User: Here are the two sequences.

Target, a metazoan riboflavin kinase: MISVLPLLVSGKVVKGFGRGGKDLGCPTANLDDEVLENLPKSLICGVYYGLARVGNGEVYKTALSIGLNPHYGNERKTLEVHLIDFHVADFYGSEIRVLIVGFIREMTAFISLDHLKAAIANDIAVSKEELPAELVDKFKIEYFSE

Starting antibody Fv: VH: DVQLQESGPSLVKPSQTLSLTCSVTGDSMSFPHWSWIRKFPGNRLEYMGYVRYFTPPKYNPSLKSRISITRDTSKNQYYLDLNSVTTEDTATYYCANFQLRYWGQGTLVTVSA VL: DIVLTQSPATLSVTPGNSVSLSCRASQSISPLLHWYQQKSHESPRLLIKAASERVSGIPSRFSGSGSGTDFTLSINSVETEDFGMYFCQQYLGLKFTFGGGTKLEIK

Backbone model:
């Protein structure tokens, strides 16, 4: 049996349909529709943890979501990446490389912004717990070497 | 569809090791984490722990010295070993995916002399 | 450790009446709580995700509410197939704990 994760994807950072990253406590990057159309079908919609690199910058832990975002009535697929501890302003148009490592939860329709923020804070905490430094170092060598 | 099925002995003697197998079928193997849960007489549920592909398993602290969860990805099987059992370990044991969305049917294990 | 306290332990109801089941957490977990139903000799069935989102296929008579430490599962117009055990489960920080359960039984 071959797992589809970890999965490396690359694309350009585009403006998303959701709230800005500062409102959610971390920057958010969205990848274009072509990346989403080529994802394996076995990779279900949901929230995942992983690693990402913008341009030739540093590798950051992420929490990311795949699928249609029911909160905003958006019928298009999204890949939305929340960059943990990332403090670089405006990165639209940059290339982003994303390693999707593991599943956190299914997509949920939250009744309030406060519930959404709490869920995202938990997603960030999960990503930090599931990606200890030793594992991150191995993935940097395997997936993020130039 | 994903299906999970527990198997193993229904009777284990005190001080022995309880060993169970979870067999997984369907399109579930894209998820790298799998859980074990048990339900005691009296309907109390206890999360036991999960196995991960890239990092060590994570266990309920109350079981940490006695529990081992392992996998054989070539067989789509996941294993629970619980050492040094007592009659208090009598329960129905379930395997489930990490998010506890898909559950096996459960298997009753009785610990008795 | 996060403790979930469900009340009442047993709830007797006549079919057609409505009920509310309580789950209280020892610390804020909002909205990271699931509700499960478990009938005799069956596996747990997920009803409500993230305190309030009904799972596809779950009847509309089930609803979840609450935030912070206090959560409620409501069943409007209880049907005979609804009798059984109900559990809440929290998933803050991937530490999964369950409430002690509420048995819903016919009056």
């Amino acid at each position: 049996m071959i797992s589809v994760l970890p999965l490396l994807v690359s694309g350009k950072v585009v403006k998303g349909f959701g709230r800005g990253g500062k409102d959610l406590g971390c920057p958010t990057a969205n990848l274009d529709d072509e990346v989403l159309e080529n994802l394996p079908k076995s990779l279900i919609c949901g929230v995942y943890y992983g690693l990402a690199r913008v341009g030739n910058g540093e590798v950051y832990k992420t929490a990311l979501s795949i699928g249609l975002n029911p909160h905003y009535g958006n019928e298009r697929k999204t890949l939305e990446v929340h960059l943990i501890d990332f403090h670089v302003a405006d990165f639209y148009g940059s290339e982003i490389r994303v390693l999707i490592v593991g599943f956190i939860r299914e997509m949920t329709a939250f009744i309030s912004l406060d519930h959404l923020k709490a869920a995202i804070a938990n997603d960030i905490a999960v990503s930090k717990e599931e990606l200890p430094a030793e594992l991150v170092d191995k993935f940097k060598i395997e997936y993020f070497s130039e | 569809d994903v299906q999970l099925q527990e198997s193993g002995p229904s009777l284990v003697k005190p001080s022995q090791t309880l060993s169970l197998t979870c067999s997984v079928t369907g399109d579930s193997m894209s998820f790298p984490h799998w859980s074990w849960i048990r339900k005691f007489p009296g309907n109390r549920l206890e999360y036991m722990g999960y196995v991960r592909y890239f990092t060590p398993p994570k266990y309920n602290p109350s079981l940490k010295s006695r529990i081992s969860i392992t996998r054989d990805t070539s067989k789509n099987q996941y294993y629970l070993d619980l050492n040094s059992v007592t009659t208090e370990d009598t329960a129905t044991y379930y395997c489930a995916n990490f998010q506890l969305r898909y559950w096996g049917q459960g298997t009753l294990v009785t610990v008795s002399a | 450790d996060i403790v979930l306290t469900q009340s009442p332990a047993t709830l007797s109801v006549t079919p057609g009446n409505s009920v509310s089941l309580s789950c209280r957490a020892s610390q804020s977990i909002s909205p990271l709580l699931h509700w499960y139903q478990q009938k005799s000799h069956e596996s747990p069935r997920l009803l409500i995700k993230a305190a309030s989102e009904r799972v596809s296929g779950i009847p509309s008579r089930f609803s979840g509410s609450g935030s912070g430490t206090d959560f409620t599962l409501s069943i409007n117009s209880v049907e005979t197939e609804d009798f059984g055990m109900y559990f809440c489960q929290q998933y803050l920080g991937l530490k999964f704990t369950f409430g002690g359960g509420t048995k819903l039984e016919i009056k």

Where does the antibody sit?

Advisor: It covers a nonpolar patch around Pro6, Ile44, Val101 and Phe103, the loop from Glu106 to Ile111, and a helical face running from His115 to Glu130. Binder residues carry H: or L: for heavy or light chain, target residues have no prefix, and numbering is sequential along each chain. All structures and binding effects here are computed, not measured.

User: The first step puts glutamine in place of H:Tyr50, which hydrogen-bonds to Glu130, and arginine in place of L:Ser30, which hydrogen-bonds to His115. What happens?

Advisor: The pair is predicted to be severely damaging. No reliable pose emerges, so there are no new contacts to read, and this step alone cannot separate the swaps.

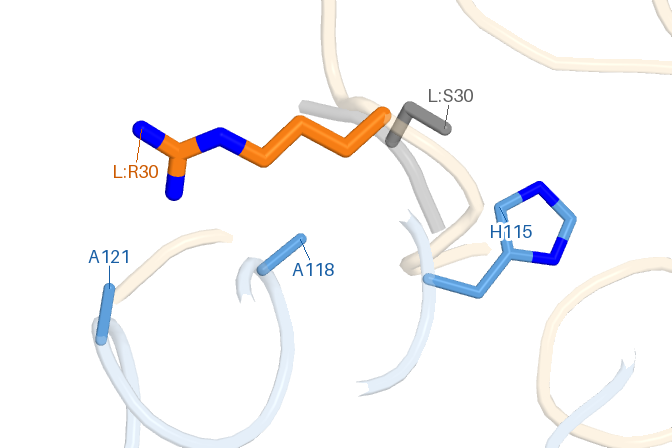
Arginine in place of L:Ser30 near His115, Ala118 and Ala121, with the old side chain gray, the new one orange and target residues blue. These views use one predicted model apiece and draw its polar contacts as dashes; the discussion ignores those that don't recur across predictions.

User: What about glutamine in place of H:Tyr50 alone?

Advisor: That is predicted to be harmless, though no gain, so the starting design stays. The Glu130 bond disappears, while L:Leu92 meets Asn122. The tyrosine therefore seems dispensable, and suspicion for the previous step falls on the bulky arginine or the combination.

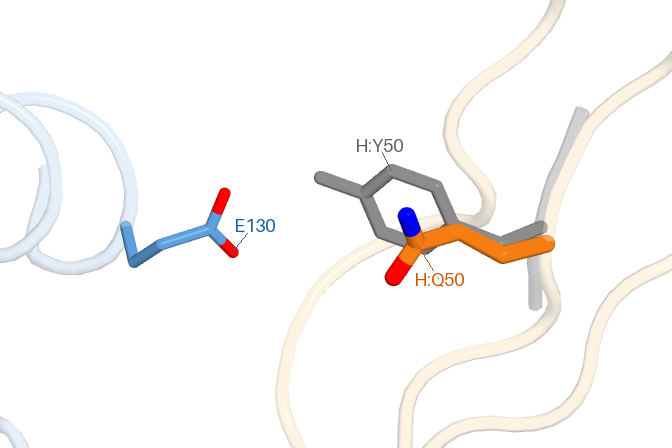
Glutamine in place of H:Tyr50, with Glu130.

User: Next come phenylalanine in place of H:Met29, which lies against Met1, and glycine in place of H:Thr55, which rests on Pro132.

Advisor: Predicted binding is about the same, and neither is kept. The ring reaches Met1 through Val4 and Ser42, and its backbone adds hydrogen bonds, but the glycine leaves Pro132 and H:Asn76 leaves Met1. Gains and losses may cancel.

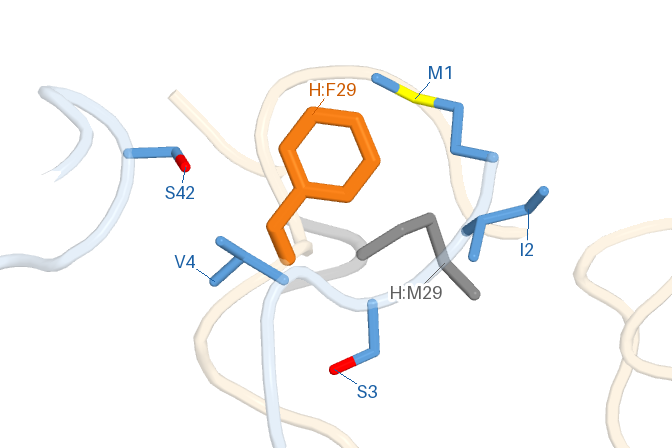
Phenylalanine in place of H:Met29, with Met1, Ile2, Ser3, Val4 and Ser42.

User: And asparagine in place of H:Ser30, which bonds to the Ser42 backbone, with valine in place of L:Glu53, which touches Thr108 and bonds to the Ala109 backbone?

Advisor: Both together are predicted to be tolerated, without displacing the best design so far. Asparagine preserves the Ser42 bond, and valine keeps Thr108 but cannot bond to Ala109. Elsewhere, H:His33 gains a bond to Glu130 and L:Ala50 loses Thr108, so the trade looks roughly even.

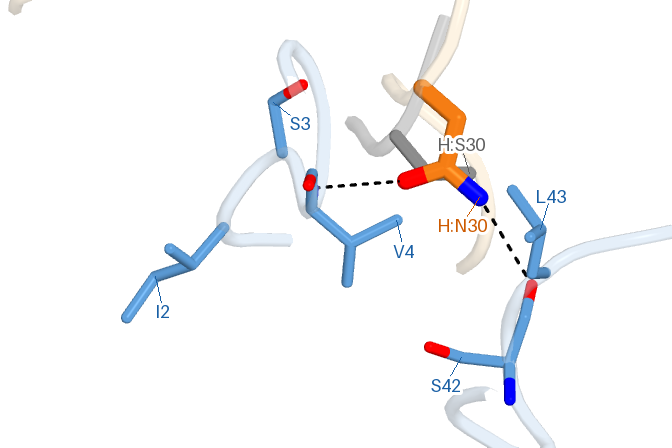
Asparagine in place of H:Ser30, with Ile2, Ser3, Val4, Ser42 and Leu43.

User: H:Phe54 nestles among Pro6, Val101, Leu135 and Phe139, and the backbone of L:Gly93 bonds to Asn122. What of glycine in place of H:Phe54 and serine in place of L:Gly93?

Advisor: This design is expected to be a weaker binder, and its pose is uncertain. Removing a ring from a hydrophobic pocket is a plausible cause, though neither swap is tested alone.

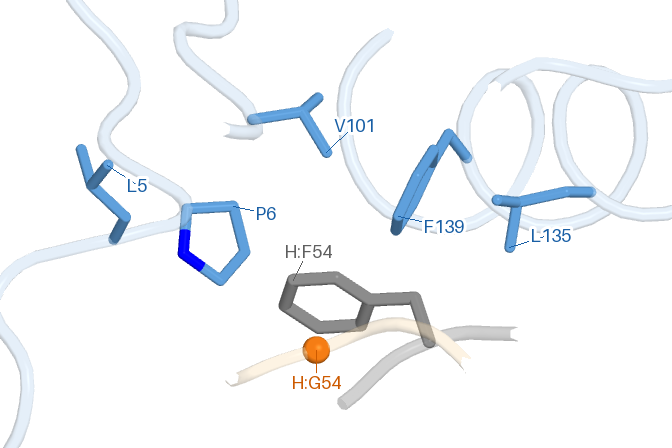
Glycine in place of H:Phe54, with Leu5, Pro6, Val101, Leu135 and Phe139.

User: Now threonine in place of H:Phe31, which contacts Ile44 and Phe103.

Advisor: The swap is predicted to be harmless but brings no advance. Threonine keeps Phe103 and gives up Ile44, suggesting that a large ring is optional here.

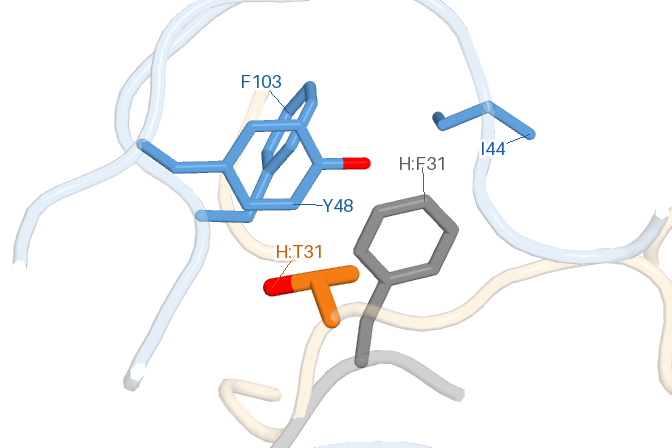
Threonine in place of H:Phe31, with Ile44, Tyr48 and Phe103.

User: What does arginine in place of H:Thr55, the residue against Pro132, do?

Advisor: It is predicted to boost binding, giving a new best design so far. Arginine retains Pro132, lies along Glu130, and forms both a salt bridge and a backbone hydrogen bond with Glu129. H:Arg52 now pairs with Glu129 too. A long, positive side chain probably suits this acidic helix end.

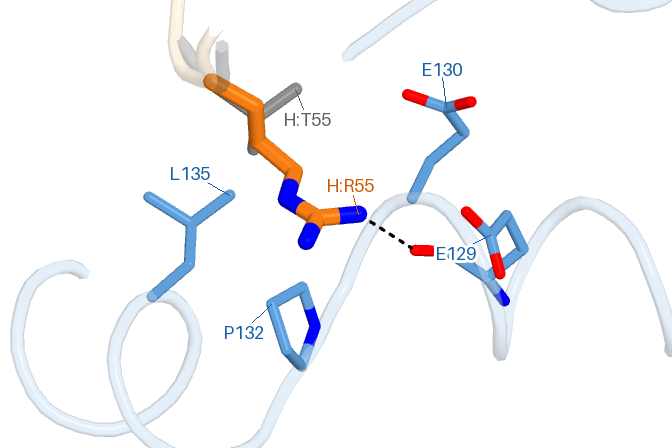
Arginine in place of H:Thr55, with Glu129, Glu130, Pro132 and Leu135.

User: On that design, how does proline in place of H:His33, which leans on Tyr49, fare?

Advisor: It is predicted to be helpful and is carried forward with H:Arg55. The proline makes no lasting target contact, although H:Tyr53 now meets Gly102. The contacts hardly explain the gain; proline may favor a useful loop shape.

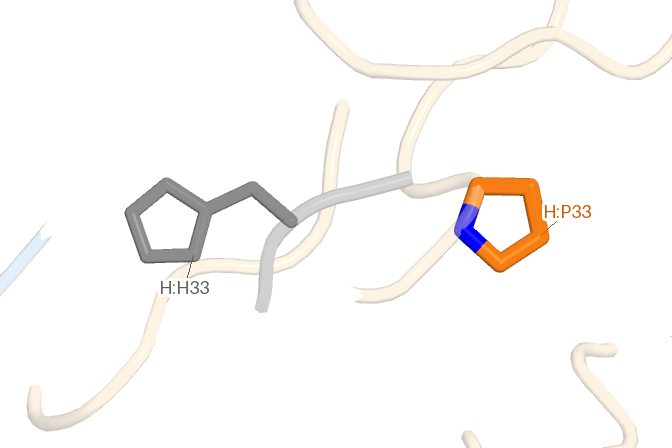
Proline in place of H:His33, with the old binder overlaid on the new pose and no target residue near enough to draw.

User: Its neighbor has no consistent target contact. What about glutamine in place of H:Pro32?

Advisor: No real change in binding is predicted, so it is set aside. Glutamine reaches Phe103 and the H:Ser30 backbone bonds to Ser3. Perhaps offsetting that, H:Gln99 loses Phe103, H:Tyr53 loses Gly102, and H:Lys58 loses its salt bridge to Glu129.

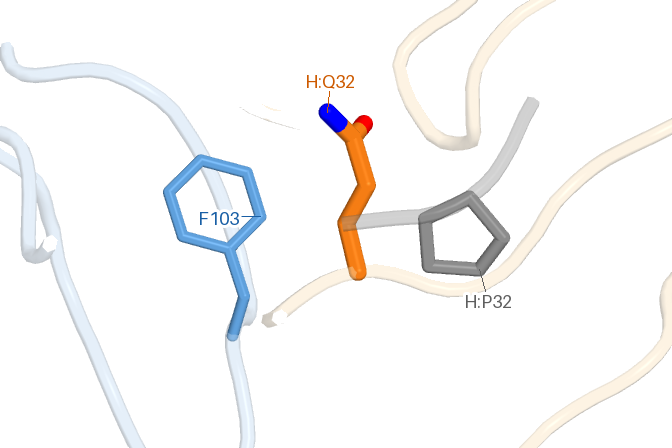
Glutamine in place of H:Pro32 beside Phe103, with the old binder overlaid on the new pose.

User: And valine in place of L:Pro31, which sits against Phe110 and His115?

Advisor: That is predicted to diminish binding. Valine touches the same residues, so the contacts offer no explanation. The proline ring may hold the loop in a shape that fits.

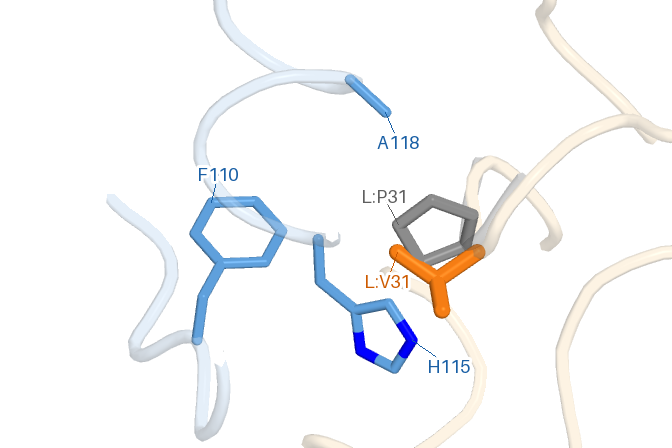
Valine in place of L:Pro31, with Phe110, His115 and Ala118.

User: Next is glutamate in place of H:Tyr53, which rests on Gly102.

Advisor: It is predicted to be tolerated, and the best design so far stands. Glutamate only grazes Ser3, so the Gly102 contact probably contributes little.

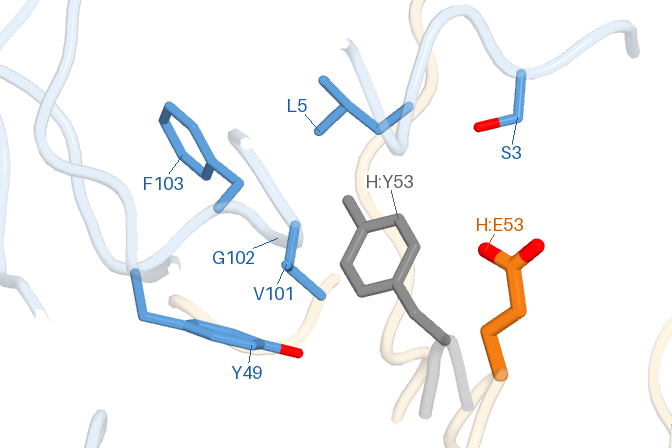
Glutamate in place of H:Tyr53, with Ser3, Leu5, Tyr49, Val101, Gly102 and Phe103.

User: H:Phe31 now touches Leu5, Ile44 and Phe103. What happens with alanine in place of H:Phe31?

Advisor: Predicted binding holds about level, and the swap is not adopted. Alanine merely brushes Met1 and Ser3, and the links from H:Tyr50 to Glu130 and H:Lys58 to Glu129 lapse. As with threonine, the ring appears to matter less than its contacts suggest.

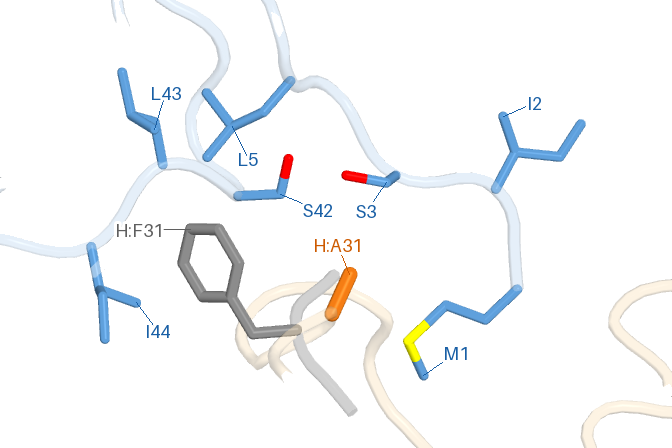
Alanine in place of H:Phe31, with Met1, Ile2, Ser3, Leu5, Ser42, Leu43 and Ile44.

User: Consider phenylalanine in place of H:Ser30, now only skimming Ser42, with glutamate in place of H:Arg52, which forms salt bridges with Glu129 and Glu130.

Advisor: The result is expected to be a much weaker binder. The ring settles against Val4, Ser42, Leu43 and Ile44, but the glutamate puts negative charge beside Glu130. H:Arg55 picks up Glu130 and Leu135, while H:Phe54 loses Leu135. Turning attraction into repulsion is the likeliest cause, though the ring may share the blame.

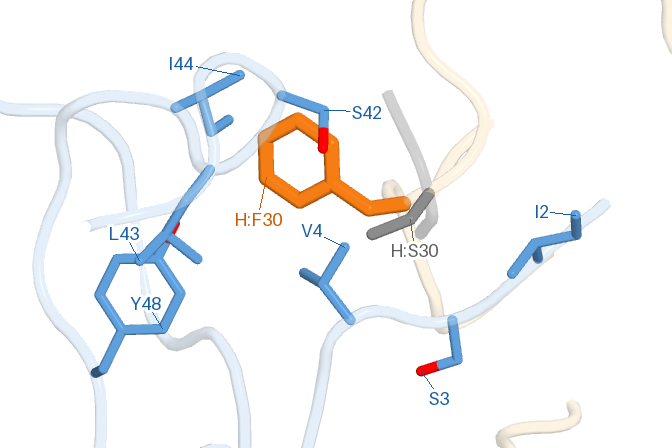
Phenylalanine in place of H:Ser30, with Ile2, Ser3, Val4, Ser42, Leu43, Ile44 and Tyr48.

User: What about proline in place of H:Arg52, with those same salt bridges, and tyrosine in place of L:Leu92, which lightly touches Asn122?

Advisor: This pair is predicted to be harmful. Proline scarcely reaches Glu130, and tyrosine stays as marginal as leucine. H:Arg55 again pairs with Glu130, apparently not enough to replace H:Arg52, although the swaps are not separated.

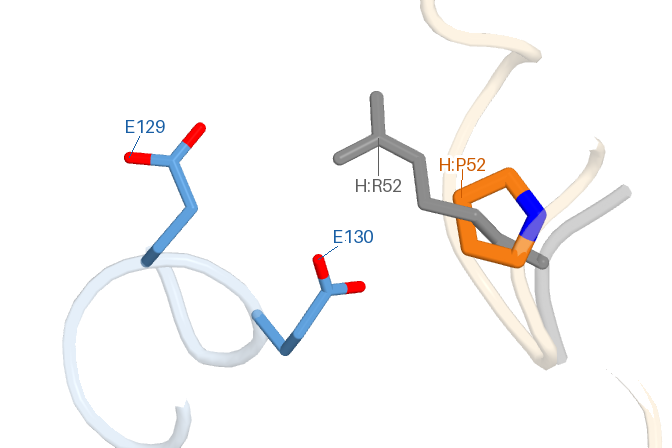
Proline in place of H:Arg52, with Glu129 and Glu130.

User: Now glutamine in place of H:Pro32, which has no stable contact, comes with leucine in place of L:Gly93, whose backbone bonds to Asn122.

Advisor: Together they are predicted to be advantageous, and both join the best design so far. Leucine keeps the backbone bond and adds packing on Ala125, while glutamine meets Ile44 and Phe103. H:Ser30 and H:Phe31 gain contacts, and H:Tyr50, H:Tyr53 and H:Phe54 shed some. Since glutamine alone changes little, the gain probably comes from leucine covering the helix face, or from the pairing.

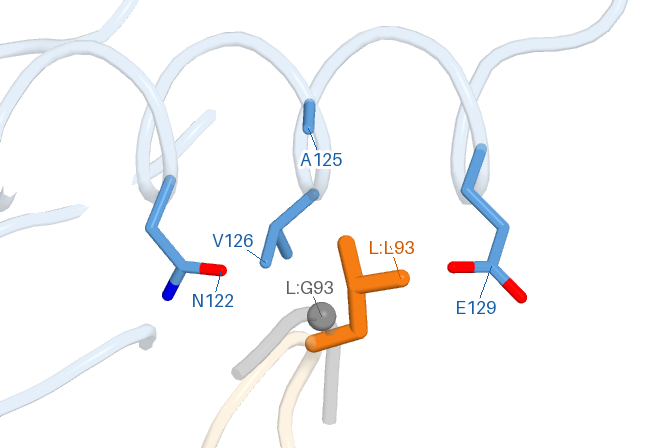
Leucine in place of L:Gly93, with Asn122, Ala125, Val126 and Glu129.

User: Here H:Arg52 hydrogen-bonds to Tyr49 and forms a salt bridge with Glu130. What does lysine in place of H:Arg52 do?

Advisor: It is predicted to diminish binding. Lysine keeps the salt bridge but not the Tyr49 bond, and H:Arg55 loses Tyr49 and Val101. Charge alone seems insufficient: arginine's broad guanidinium group can probably serve both partners at once.

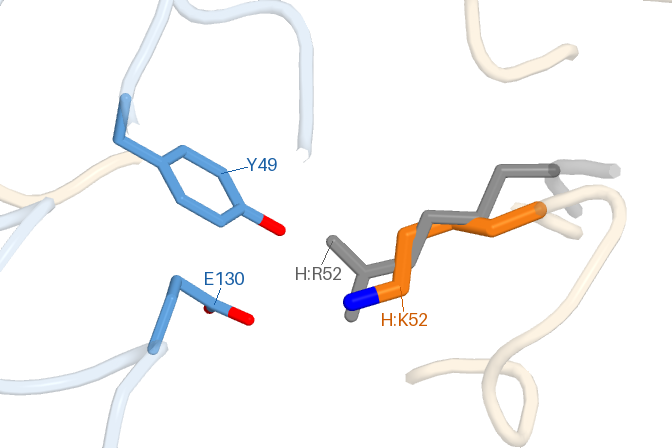
Lysine in place of H:Arg52, with Tyr49 and Glu130.

User: Which design comes out best overall?

Advisor: The one carrying H:Gln32, H:Pro33, H:Arg55 and L:Leu93. It is expected to be a far stronger binder than the start, with a confidently modelled interface.

Final design: VH: DVQLQESGPSLVKPSQTLSLTCSVTGDSMSFQPWSWIRKFPGNRLEYMGYVRYFRPPKYNPSLKSRISITRDTSKNQYYLDLNSVTTEDTATYYCANFQLRYWGQGTLVTVSA VL: DIVLTQSPATLSVTPGNSVSLSCRASQSISPLLHWYQQKSHESPRLLIKAASERVSGIPSRFSGSGSGTDFTLSINSVETEDFGMYFCQQYLLLKFTFGGGTKLEIK

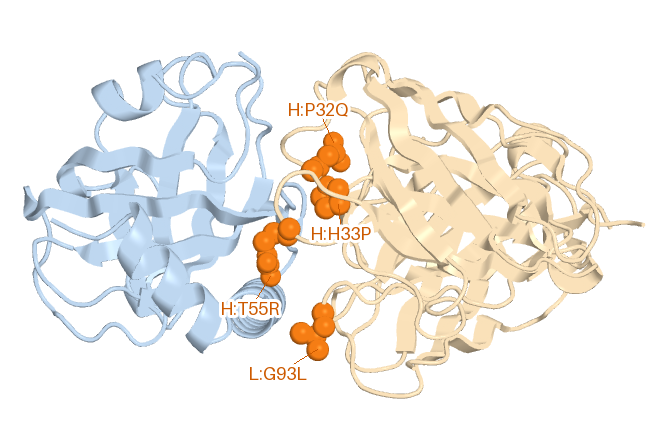
The final complex, with the target pale blue, the binder pale orange and the changed side chains as orange spheres.

User: What does this target want from a binder?

Advisor: The predictions favor arginine at H:52 and H:55, facing the acidic Glu129 and Glu130 and also reaching Tyr49. They favor proline at H:33 and L:31, possibly for loop shape, and leucine at L:93 against Ala125, tested only alongside H:Gln32. The H:Phe54 ring near Pro6, Val101 and Phe139 looks worth keeping. H:Arg101 and L:Lys49 pair with Glu106, but their importance is untested, whereas H:31, H:50 and H:53 accept the alternatives tried.

The predictions argue against replacing H:Arg52, even with lysine, and against valine at L:31. On evidence from paired swaps only, they also disfavor negative charge beside Glu130, arginine at L:30 and emptying the H:54 pocket.